Scientist: The target is the iron-sulfur cluster assembly protein CyaY from a Betaproteobacteria bacterium: MPKSVAPMIEESAFIALTDRVLDTIGAALDASESDLDWSENDGVLTIECADGSRIIVNRHMPNRELWVAAKSGGFHFRAEGGAWRDTKSGEELATALERLLQTQGGVVVHLPPLPVGKST

The starting antibody Fv, numbered sequentially along each chain, is: VH: QVQLVQSGAEVKKPGSSVKVSCKASGYFFILYNMEWVRQAPGQGLEWMGIIKPVAVRADYNQRFKGRVTITADESTSTAYMELSSLRSEDTAVYYCAREMVVKNLGLDLWGQGTLVTVSS VL: DIVMTQTPLSLSVTPGQPASISCRSSQSLVDSDGDTLLHWYLQKPGQSPQLLIYEASNRFSGVPDRFSGSGSGTDFTLKISRVEAEDVGVYYCMQSLQLPYTFGQGTKLEIK

Backbone model:
């Protein structure tokens, strides 16, 4: 691999990593006093907000990213330097989700550090 | 296989309504906005409206002045467009098309089109 | 509404020759993230439109490399380096910067 600048994480490892991230988010939602409804299916986590809207977190395999869709916009996160960082703003994923849960969901949820993989 | 399949052609009288269905398969329905575009015979493309799964709401081209209603049934992965108070100038082919919620990649998948003929 | 103006409205091209289609918008199509929300579609005879180019210059999956898009701001160009018989149809530009989304009038490509 003489020209590889940033080798992409292997597919099965990315699936396992992102499954741990989604599981961590779901567990934090279950532990919260807000009792938000959520579901997960095949790398797609859907959070139901009180106003009937959603916050959706999904794995995007082609880019090796986690994507977040909210009423305020779409956000893309990549594992870099020990954190999941928004590819445009640099915002950390747990911080972004806490902000969206507050501004769109009307709840305060504290997320633990999200898994980023071993070579962070 | 990833596809959008629309309901069959319809012949309608002026003043009536038509409801066109668009069934999605092969992808996660809630990850895409669904849009409706029409094309009168020999004419260009005209955008009618969009339904956004994150906000669970539709937005419409004001040109239709409240005559269009766009809905979705997520349990069947089916979008609907209803056009009321039909006029002869509503004779057109009606298309559904999808757009990614989190990234503006244009309308990357189109239904086969539904001919609606409005005649007295 | 953002007005999209295509030129020419029709062109007739000898197979193997290049073609160029222009699209101009009434205002900039650059969003707050710096992305250009201009897309190109081909509608072949009797078919639904199909995406060719997204965000001004990105070729959609499966689109031959003889198709290219360029431009920014308000002026955009679709080029076909060597026209083939299968390229016949009507080409549309579309903006997705703001609602309502709007299309150009279309450019009909015919083979001479």
């Amino acid at each position: 691999m003489p020209k590889s600048v940033a080798p992409m994480i292997e597919e099965s490892a990315f699936i396992a990593l992102t499954d741990r991230v989604l599981d961590t988010i779901g567990a934090a939602l279950d532990a919260s006093e807000s009792d938000l409804d959520w579901s997960e299916n095949d790398g797609v986590l859907t959070i139901e907000c009180a106003d009937g809207s959603r916050i959706i977190v999904n794995r995007h395999m082609p880019n090796r990213e986690l994507w977040v869709a909210a009423k305020s916009g779409g956000f893309h996160f990549r594992a870099e330097g020990g954190a999941w960082r928004d590819t445009k703003s640099g915002e950390e994923l747990a911080t972004a989700l806490e902000r969206l849960l507050q501004t769109q969901g009307g709840v305060v949820v504290h997320l633990p550090p999200l898994p980023v993989g071993k070579s962070t | 296989q990833v596809q959008l399949v629309q309901s069959g052609a319809e012949v309608k009288k002026p003043g009536s309504s038509v409801k066109v269905s668009c069934k999605a398969s092969g992808y996660f329905f809630i990850l895409y906005n669904m849009e409706w575009v029409r094309q009168a015979p020999g004419q260009g493309l005209e955008w009618m409206g969009i339904i956004k799964p994150v906000a669970v709401r539709a937005d419409y081209n004001q040109r239709f002045k409240g005559r269009v209603t766009i809905t979705a049934d997520e349990s069947t992965s089916t979008a609907y467009m209803e056009l009321s108070s039909l006029r002869s100038e509503d004779t057109a082919v009606y298309y559904c098309a999808r757009e990614m919620v989190v990234k503006n990649l244009g309308l990357d998948l189109w239904g086969q089109g539904t001919l609606v003929t409005v005649s007295s | 509404d953002i007005v999209m103006t295509q030129t020419p409205l029709s062109l007739s091209v000898t197979p193997g020759q290049p073609a160029s289609i222009s699209c101009r918008s009434s205002q900039s199509l650059v969003d707050s993230d710096g992305d250009t929300l201009l897309h190109w579609y081909l509608q072949k005879p009797g078919q639904s439109p199909q995406l060719l180019i997204y965000e001004a210059s990105n070729r959609f999956s499966g689109v031959p490399d003889r198709f290219s898009g360029s431009g920014s701001g308000t002026d955009f160009t679709l080029k076909i380096s060597r026209v083939e018989a299968e390229d016949v149809g009507v080409y549309y530009c579309m903006q997705s910067l703001q609602l309502p989304y709007t299309f150009g009038q279309g450019t009909k490509l015919e083979i001479k």

Colleague: The structures and binding effects here are all model predictions, so experiments might show something different.

Scientist: The first variant combines heavy-chain F28I, V54A and M100G with light-chain D33L. Phe28 touches target Asp42 and Val44, Val54 pairs its backbone with target Arg54 and touches Ala69 and Ala70, Met100 rests on target Trp67, and Asp33 salt-bridges target Lys88. Do these mutations reduce affinity?

Colleague: Yes, predicted affinity drops sharply, and no reliable binding arrangement emerges. Lost hydrophobic surface may be responsible, but no single mutation can be blamed.

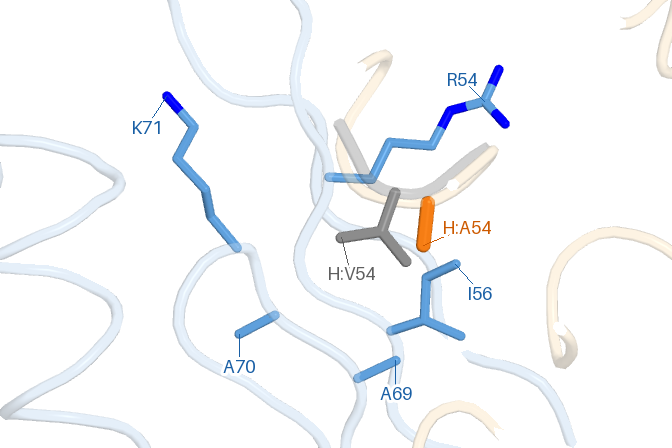
Heavy-chain V54A near target Arg54, Ala69 and Ala70, with the old side chain gray, the new one orange and target residues blue. These views use one predicted model apiece and draw its polar contacts as dashes; the text counts only contacts that most of the models share.

Scientist: From the starting parent again, take heavy-chain L31A, V56P and V102G with light-chain A56V, which has no steady contact. Leu31 touches target Asn58, and Val56 target Gly52. Val102 sits against target Trp67, Ala69 and Gly74, with a backbone hydrogen bond to His76. Does binding rise?

Colleague: No, it is predicted to fall. The binder shifts, the new heavy-chain residues only graze the target, and light-chain Asp33 loses its salt bridge. Removing side chains at 31 and 102 probably leaves gaps.

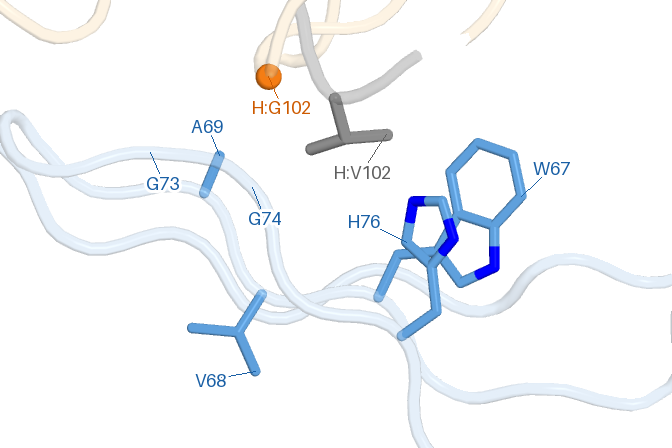
Heavy-chain V102G near target Trp67, Ala69, Gly74 and His76.

Scientist: Heavy-chain Ala55 grazes target Ser53 and Lys71, while light-chain Asp33 pairs with target Lys88. With A55Y and D33Q, would the complex be more or less stable?

Colleague: About equally stable in the model, so the parent stays. Tyr55 lies against target Lys71 and hydrogen-bonds to its backbone, while neutral Gln33 touches target Lys88 without a salt bridge. These effects may cancel, or both may be small.

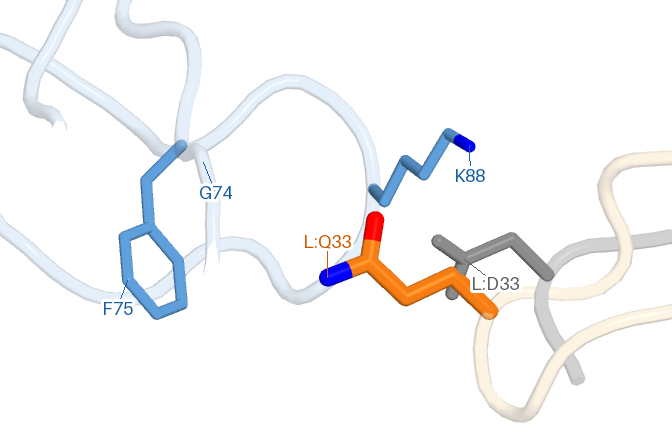
Light-chain D33Q near target Lys88.

Scientist: Would heavy-chain F28L, L31I, A55P and M100L be a gain or a loss? The old residues meet target Asp42 and Val44, Asn58, faintly Ser53 and Lys71, and Trp67, respectively.

Colleague: A large predicted loss, with no dependable placement of the binder. The replacements are all nonpolar, so altered shape or proline's backbone constraint may be the trouble.

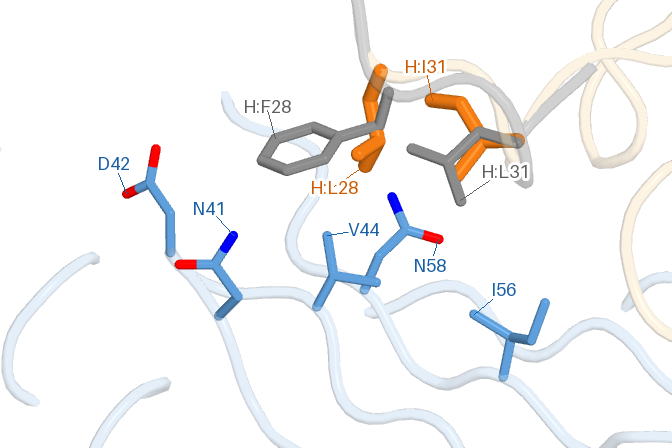
Heavy-chain F28L and L31I, laid onto the parent's pose, near target Asp42, Val44 and Asn58.

Scientist: Consider heavy-chain P53I, V56T, V102Y and K103P. Pro53 makes a backbone hydrogen bond to target Arg54, Val56 touches target Gly52, Val102 sits by target Trp67, and Lys103 skims target Asn63, Trp67 and His76. Is binding tightened or loosened?

Colleague: Greatly loosened, by the look of the prediction, and the structure is too uncertain to read contacts from. Tyrosine might crowd the valine's site, or proline might distort CDR-H3.

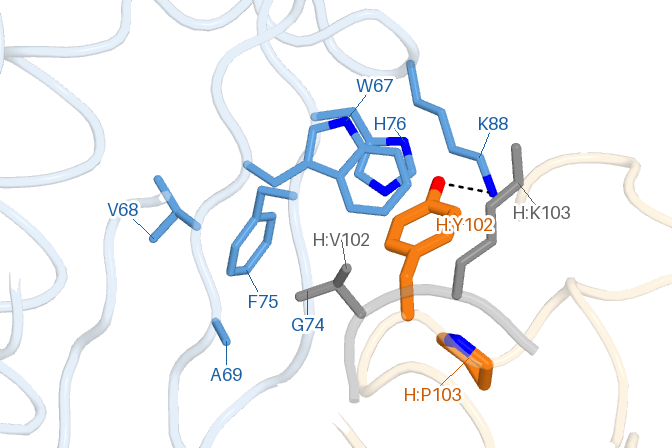
Heavy-chain V102Y and K103P near target Trp67, Gly74 and His76.

Scientist: Suppose someone swapped in heavy-chain K103Q alone, replacing that lightly engaged lysine. Would that be an upgrade?

Colleague: No, the model suggests more of a wash, and it is not kept. Gln103 settles against target His76 and heavy-chain Ile30 reaches target Thr46, while light-chain Asp33 loses its packing against target Lys88. The positive charge at 103 appears dispensable.

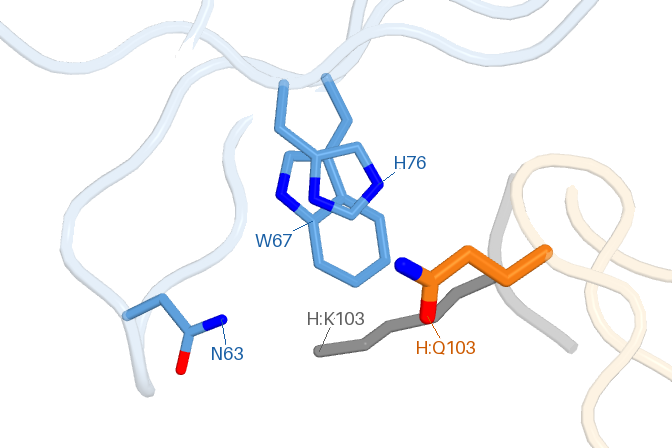
Heavy-chain K103Q near target Asn63, Trp67 and His76.

Scientist: Heavy-chain Ile30 rests against target Ile56. Does I30Y reduce affinity?

Colleague: Yes, computed affinity decreases. Tyr30 keeps that contact and adds target Arg54, so the contacts don't explain the decline. Perhaps an aliphatic side chain fits this strand better than a broad ring.

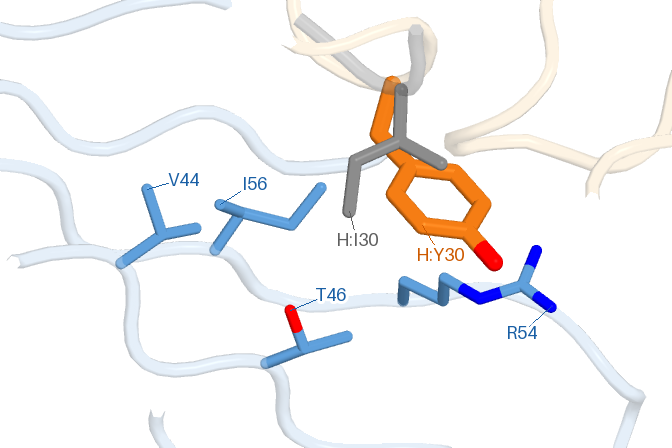
Heavy-chain I30Y near target Arg54 and Ile56.

Scientist: Heavy-chain Pro53 in CDR-H2 has that backbone hydrogen bond to target Arg54. Does binding rise after P53F?

Colleague: Yes, predicted binding rises, and this variant becomes the parent. Phe53 keeps the same bond, and light-chain Asp33 loses packing against target Lys88, neither of which explains a gain. Replacing proline may let the loop settle better against the target strand.

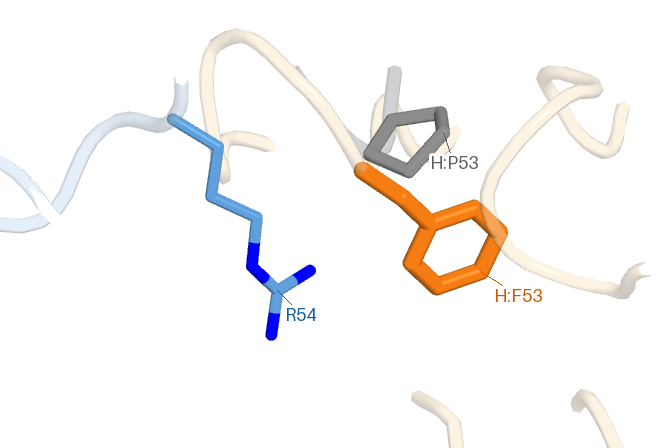
Heavy-chain P53F near target Arg54.

Scientist: Light-chain Ser96 in CDR-L3 has no lasting target contact. If S96T went in, would the complex be more or less stable?

Colleague: About equally stable, as modelled, so the parent is unchanged. Thr96 makes no steady contact either, and an extra methyl group away from the interface probably matters little.

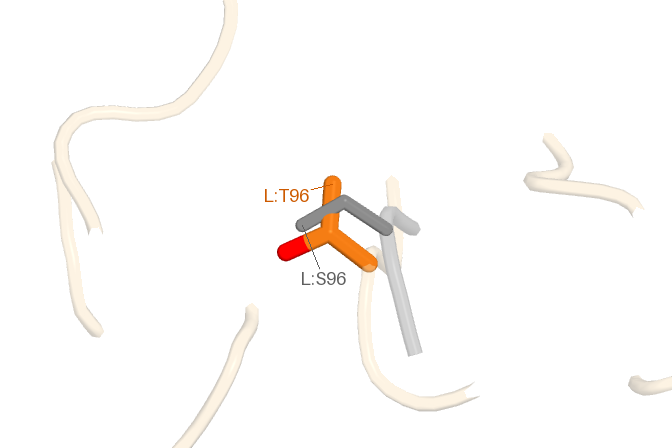
Light-chain S96T, with no target residue close enough to draw.

Scientist: Now take heavy-chain F28Q, V54Y, A55L and M100V. Phe28 touches target Asp42 and Val44, Ala55 brushes target Ser53 and Lys71, and Met100 meets target Trp67. Val54 bonds to target Arg54 and now touches Ile56 alongside Ala69 and Ala70. A gain or a loss?

Colleague: A predicted loss. Tyr54 and Val100 keep their predecessors' partners, Gln28 hydrogen-bonds to the backbone of target Asp42, and Leu55 reaches target Lys71. However, heavy-chain Val56 leaves target Gly52. Added bulk may displace CDR-H2, though the mutations cannot be separated.

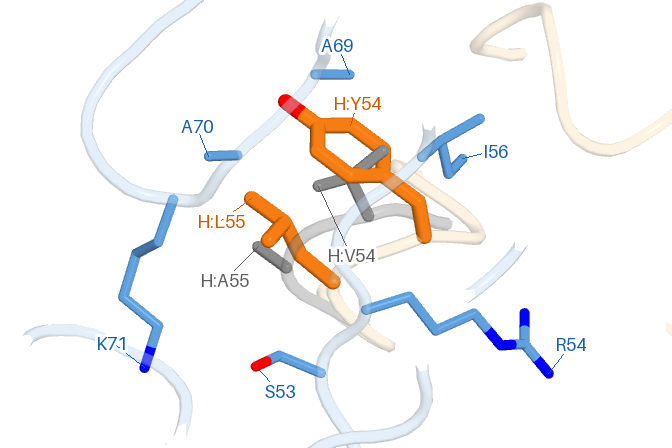
Heavy-chain V54Y and A55L near target Arg54, Ile56, Ala69 and Lys71.

Scientist: In this parent, heavy-chain Phe28 touches target Asp42 and Val44, and Leu31 meets target Val44, Ile56 and Asn58. Heavy-chain Val101 grazes target Ala69, and Lys103 leans on target Trp67. With F28L, L31Y, V101T and K103D, is binding tightened or loosened?

Colleague: Loosened, according to the model. Tyr31 reaches target Trp67, Val68 and Ala69, and the binder shifts. Heavy-chain Met100 and Val102 both lose target Trp67, and the backbone bond to target His76 disappears. The tyrosine may be competing for the surface that CDR-H3 needs.

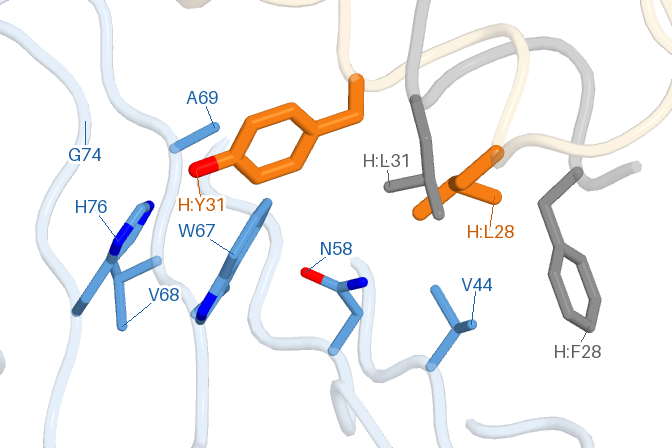
Heavy-chain L31Y and F28L near target Val44, Asn58 and Trp67.

Scientist: Suppose we combine heavy-chain F28I, I30P and V54K with light-chain D33E. Phe28 meets target Asp42 and Val44, Ile30 meets target Ile56, Val54 covers target Ile56, Ala69 and Ala70, and Asp33 scarcely reaches target Lys88. An upgrade?

Colleague: No, a severe predicted downgrade, without a trustworthy bound structure. Lysine would put a charge on a nonpolar patch, and proline could bend CDR-H1, but either explanation is an inference.

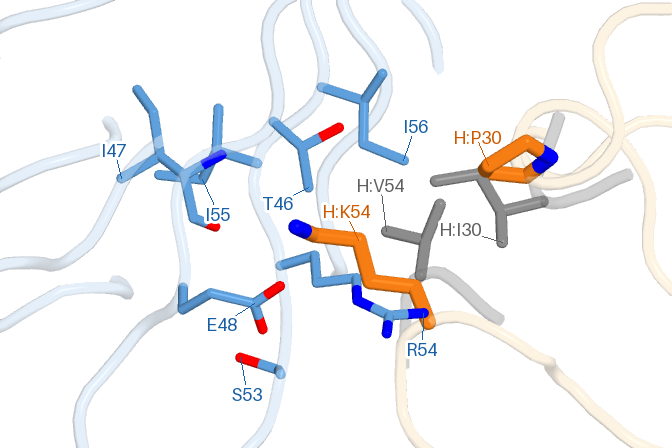
Heavy-chain V54K and I30P, laid onto the parent's pose, near target Thr46, Arg54 and Ile56.

Scientist: Do heavy-chain K103L and light-chain D33W reduce affinity? The lysine lies against target Trp67, and the aspartate just brushes target Lys88.

Colleague: Yes, affinity is expected to decrease. Leu103 touches target Trp67 and His76, while Trp33 still only brushes target Lys88. The contacts offer no clear cause, though leaving hydrophobic surface exposed could be unfavorable.

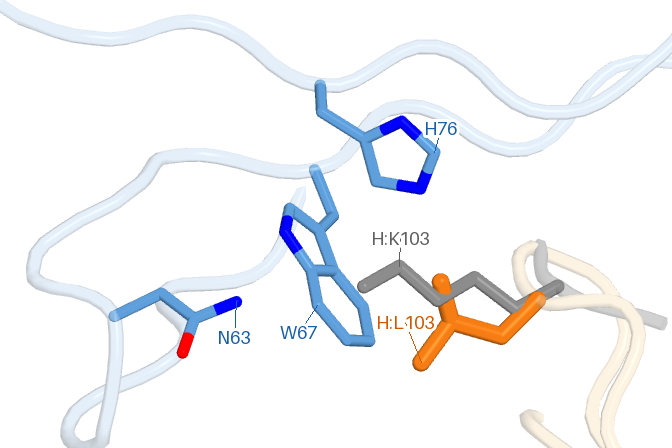
Heavy-chain K103L near target Asn63, Trp67 and His76.

Scientist: Does binding rise after heavy-chain V102T and light-chain D31N? Val102 contacts target Trp67, Ala69, Gly74 and His76, while Asp31 has no steady partner on the target.

Colleague: Yes, it rises in the prediction, and both mutations join P53F in the parent. Thr102 preserves the valine's contacts, Asn31 remains unengaged, and heavy-chain Val54 loses target Ile56. Threonine's valine-like shape probably explains why it fits, but the contacts don't reveal which mutation helps.

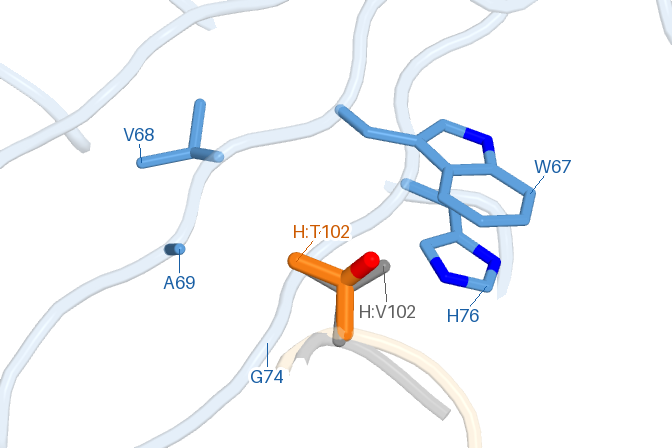
Heavy-chain V102T near target Trp67, Ala69, Gly74 and His76.

Scientist: Take heavy-chain F28N, V56A, R57E and K103Q. Phe28 now touches target Val44, Val56 target Gly52, and Lys103 target Trp67, while Arg57 has no steady contact. Would the complex be more or less stable?

Colleague: More stable, the model predicts, so all four are kept. Ala56 fits against target Gly52 and Ser53. Glu57 grazes target Lys71, which heavy-chain Ala55 now lies against. Asn28 and Gln103 make only faint contact, and heavy-chain Leu31 loses target Asn58. A smaller residue at 56 and a negative charge near the target lysine may draw CDR-H2 closer, though neither change is isolated.

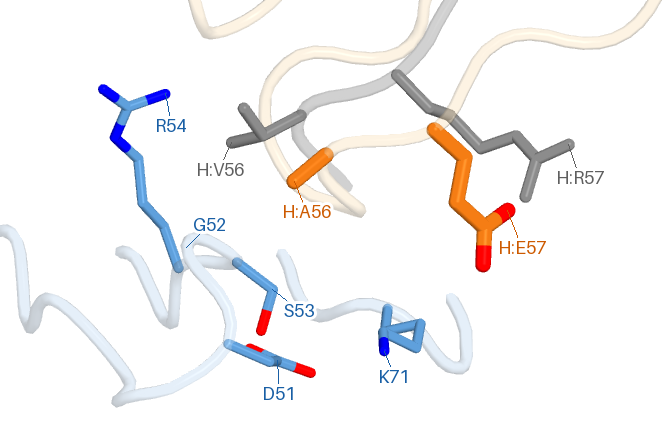
Heavy-chain V56A and R57E near target Gly52, Ser53 and Lys71.

Scientist: Which design comes out best overall?

Colleague: That variant, whose predicted binding is far better than the starting design's. It carries heavy-chain F28N, P53F, V56A, R57E, V102T and K103Q, plus light-chain D31N: VH: QVQLVQSGAEVKKPGSSVKVSCKASGYNFILYNMEWVRQAPGQGLEWMGIIKFVAAEADYNQRFKGRVTITADESTSTAYMELSSLRSEDTAVYYCAREMVTQNLGLDLWGQGTLVTVSS VL: DIVMTQTPLSLSVTPGQPASISCRSSQSLVNSDGDTLLHWYLQKPGQSPQLLIYEASNRFSGVPDRFSGSGSGTDFTLKISRVEAEDVGVYYCMQSLQLPYTFGQGTKLEIK

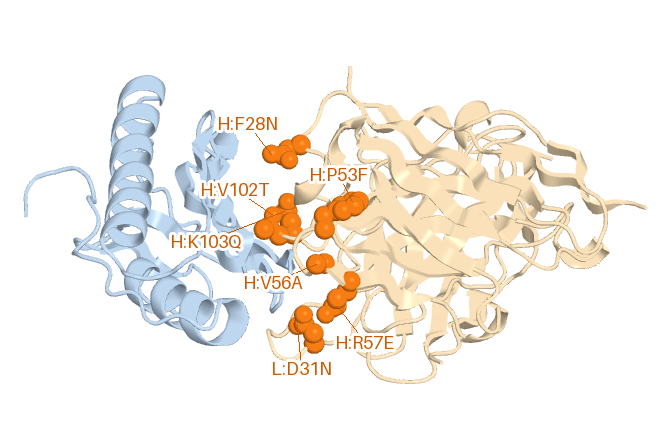
The whole final complex, with the target pale blue, the binder pale orange and side chains that differ from the start as orange spheres.

Scientist: So what does this target want from a binder?

Colleague: The predictions favor heavy-chain loops fitted closely against its strands. Aliphatic Ile30 and Leu31 cover target Ile56, Val54 covers target Ala69 and Ala70, and Met100 and a compact, branched residue at 102 meet target Trp67. Backbone hydrogen bonds tie heavy-chain positions 53 and 54 to target Arg54, and 102 to target His76. Acidic residues supply salt bridges, from heavy-chain Glu74 to target Arg54 and from light-chain Asp35 to target Lys88.

Phenylalanine at heavy-chain 53 is the only improvement shown on its own; Ala56, Glu57 and Thr102 are favored within combinations. Heavy-chain Phe28 and Lys103 appear replaceable, as does the light-chain Asp33 salt bridge.

In the heavy chain, the predictions argue against tyrosine at 30. More tentatively, because these came with other mutations, they also disfavor tyrosine at 31, bulk or charge at 54, replacing Met100, glycine or tyrosine at 102, and new prolines in the contacting loops.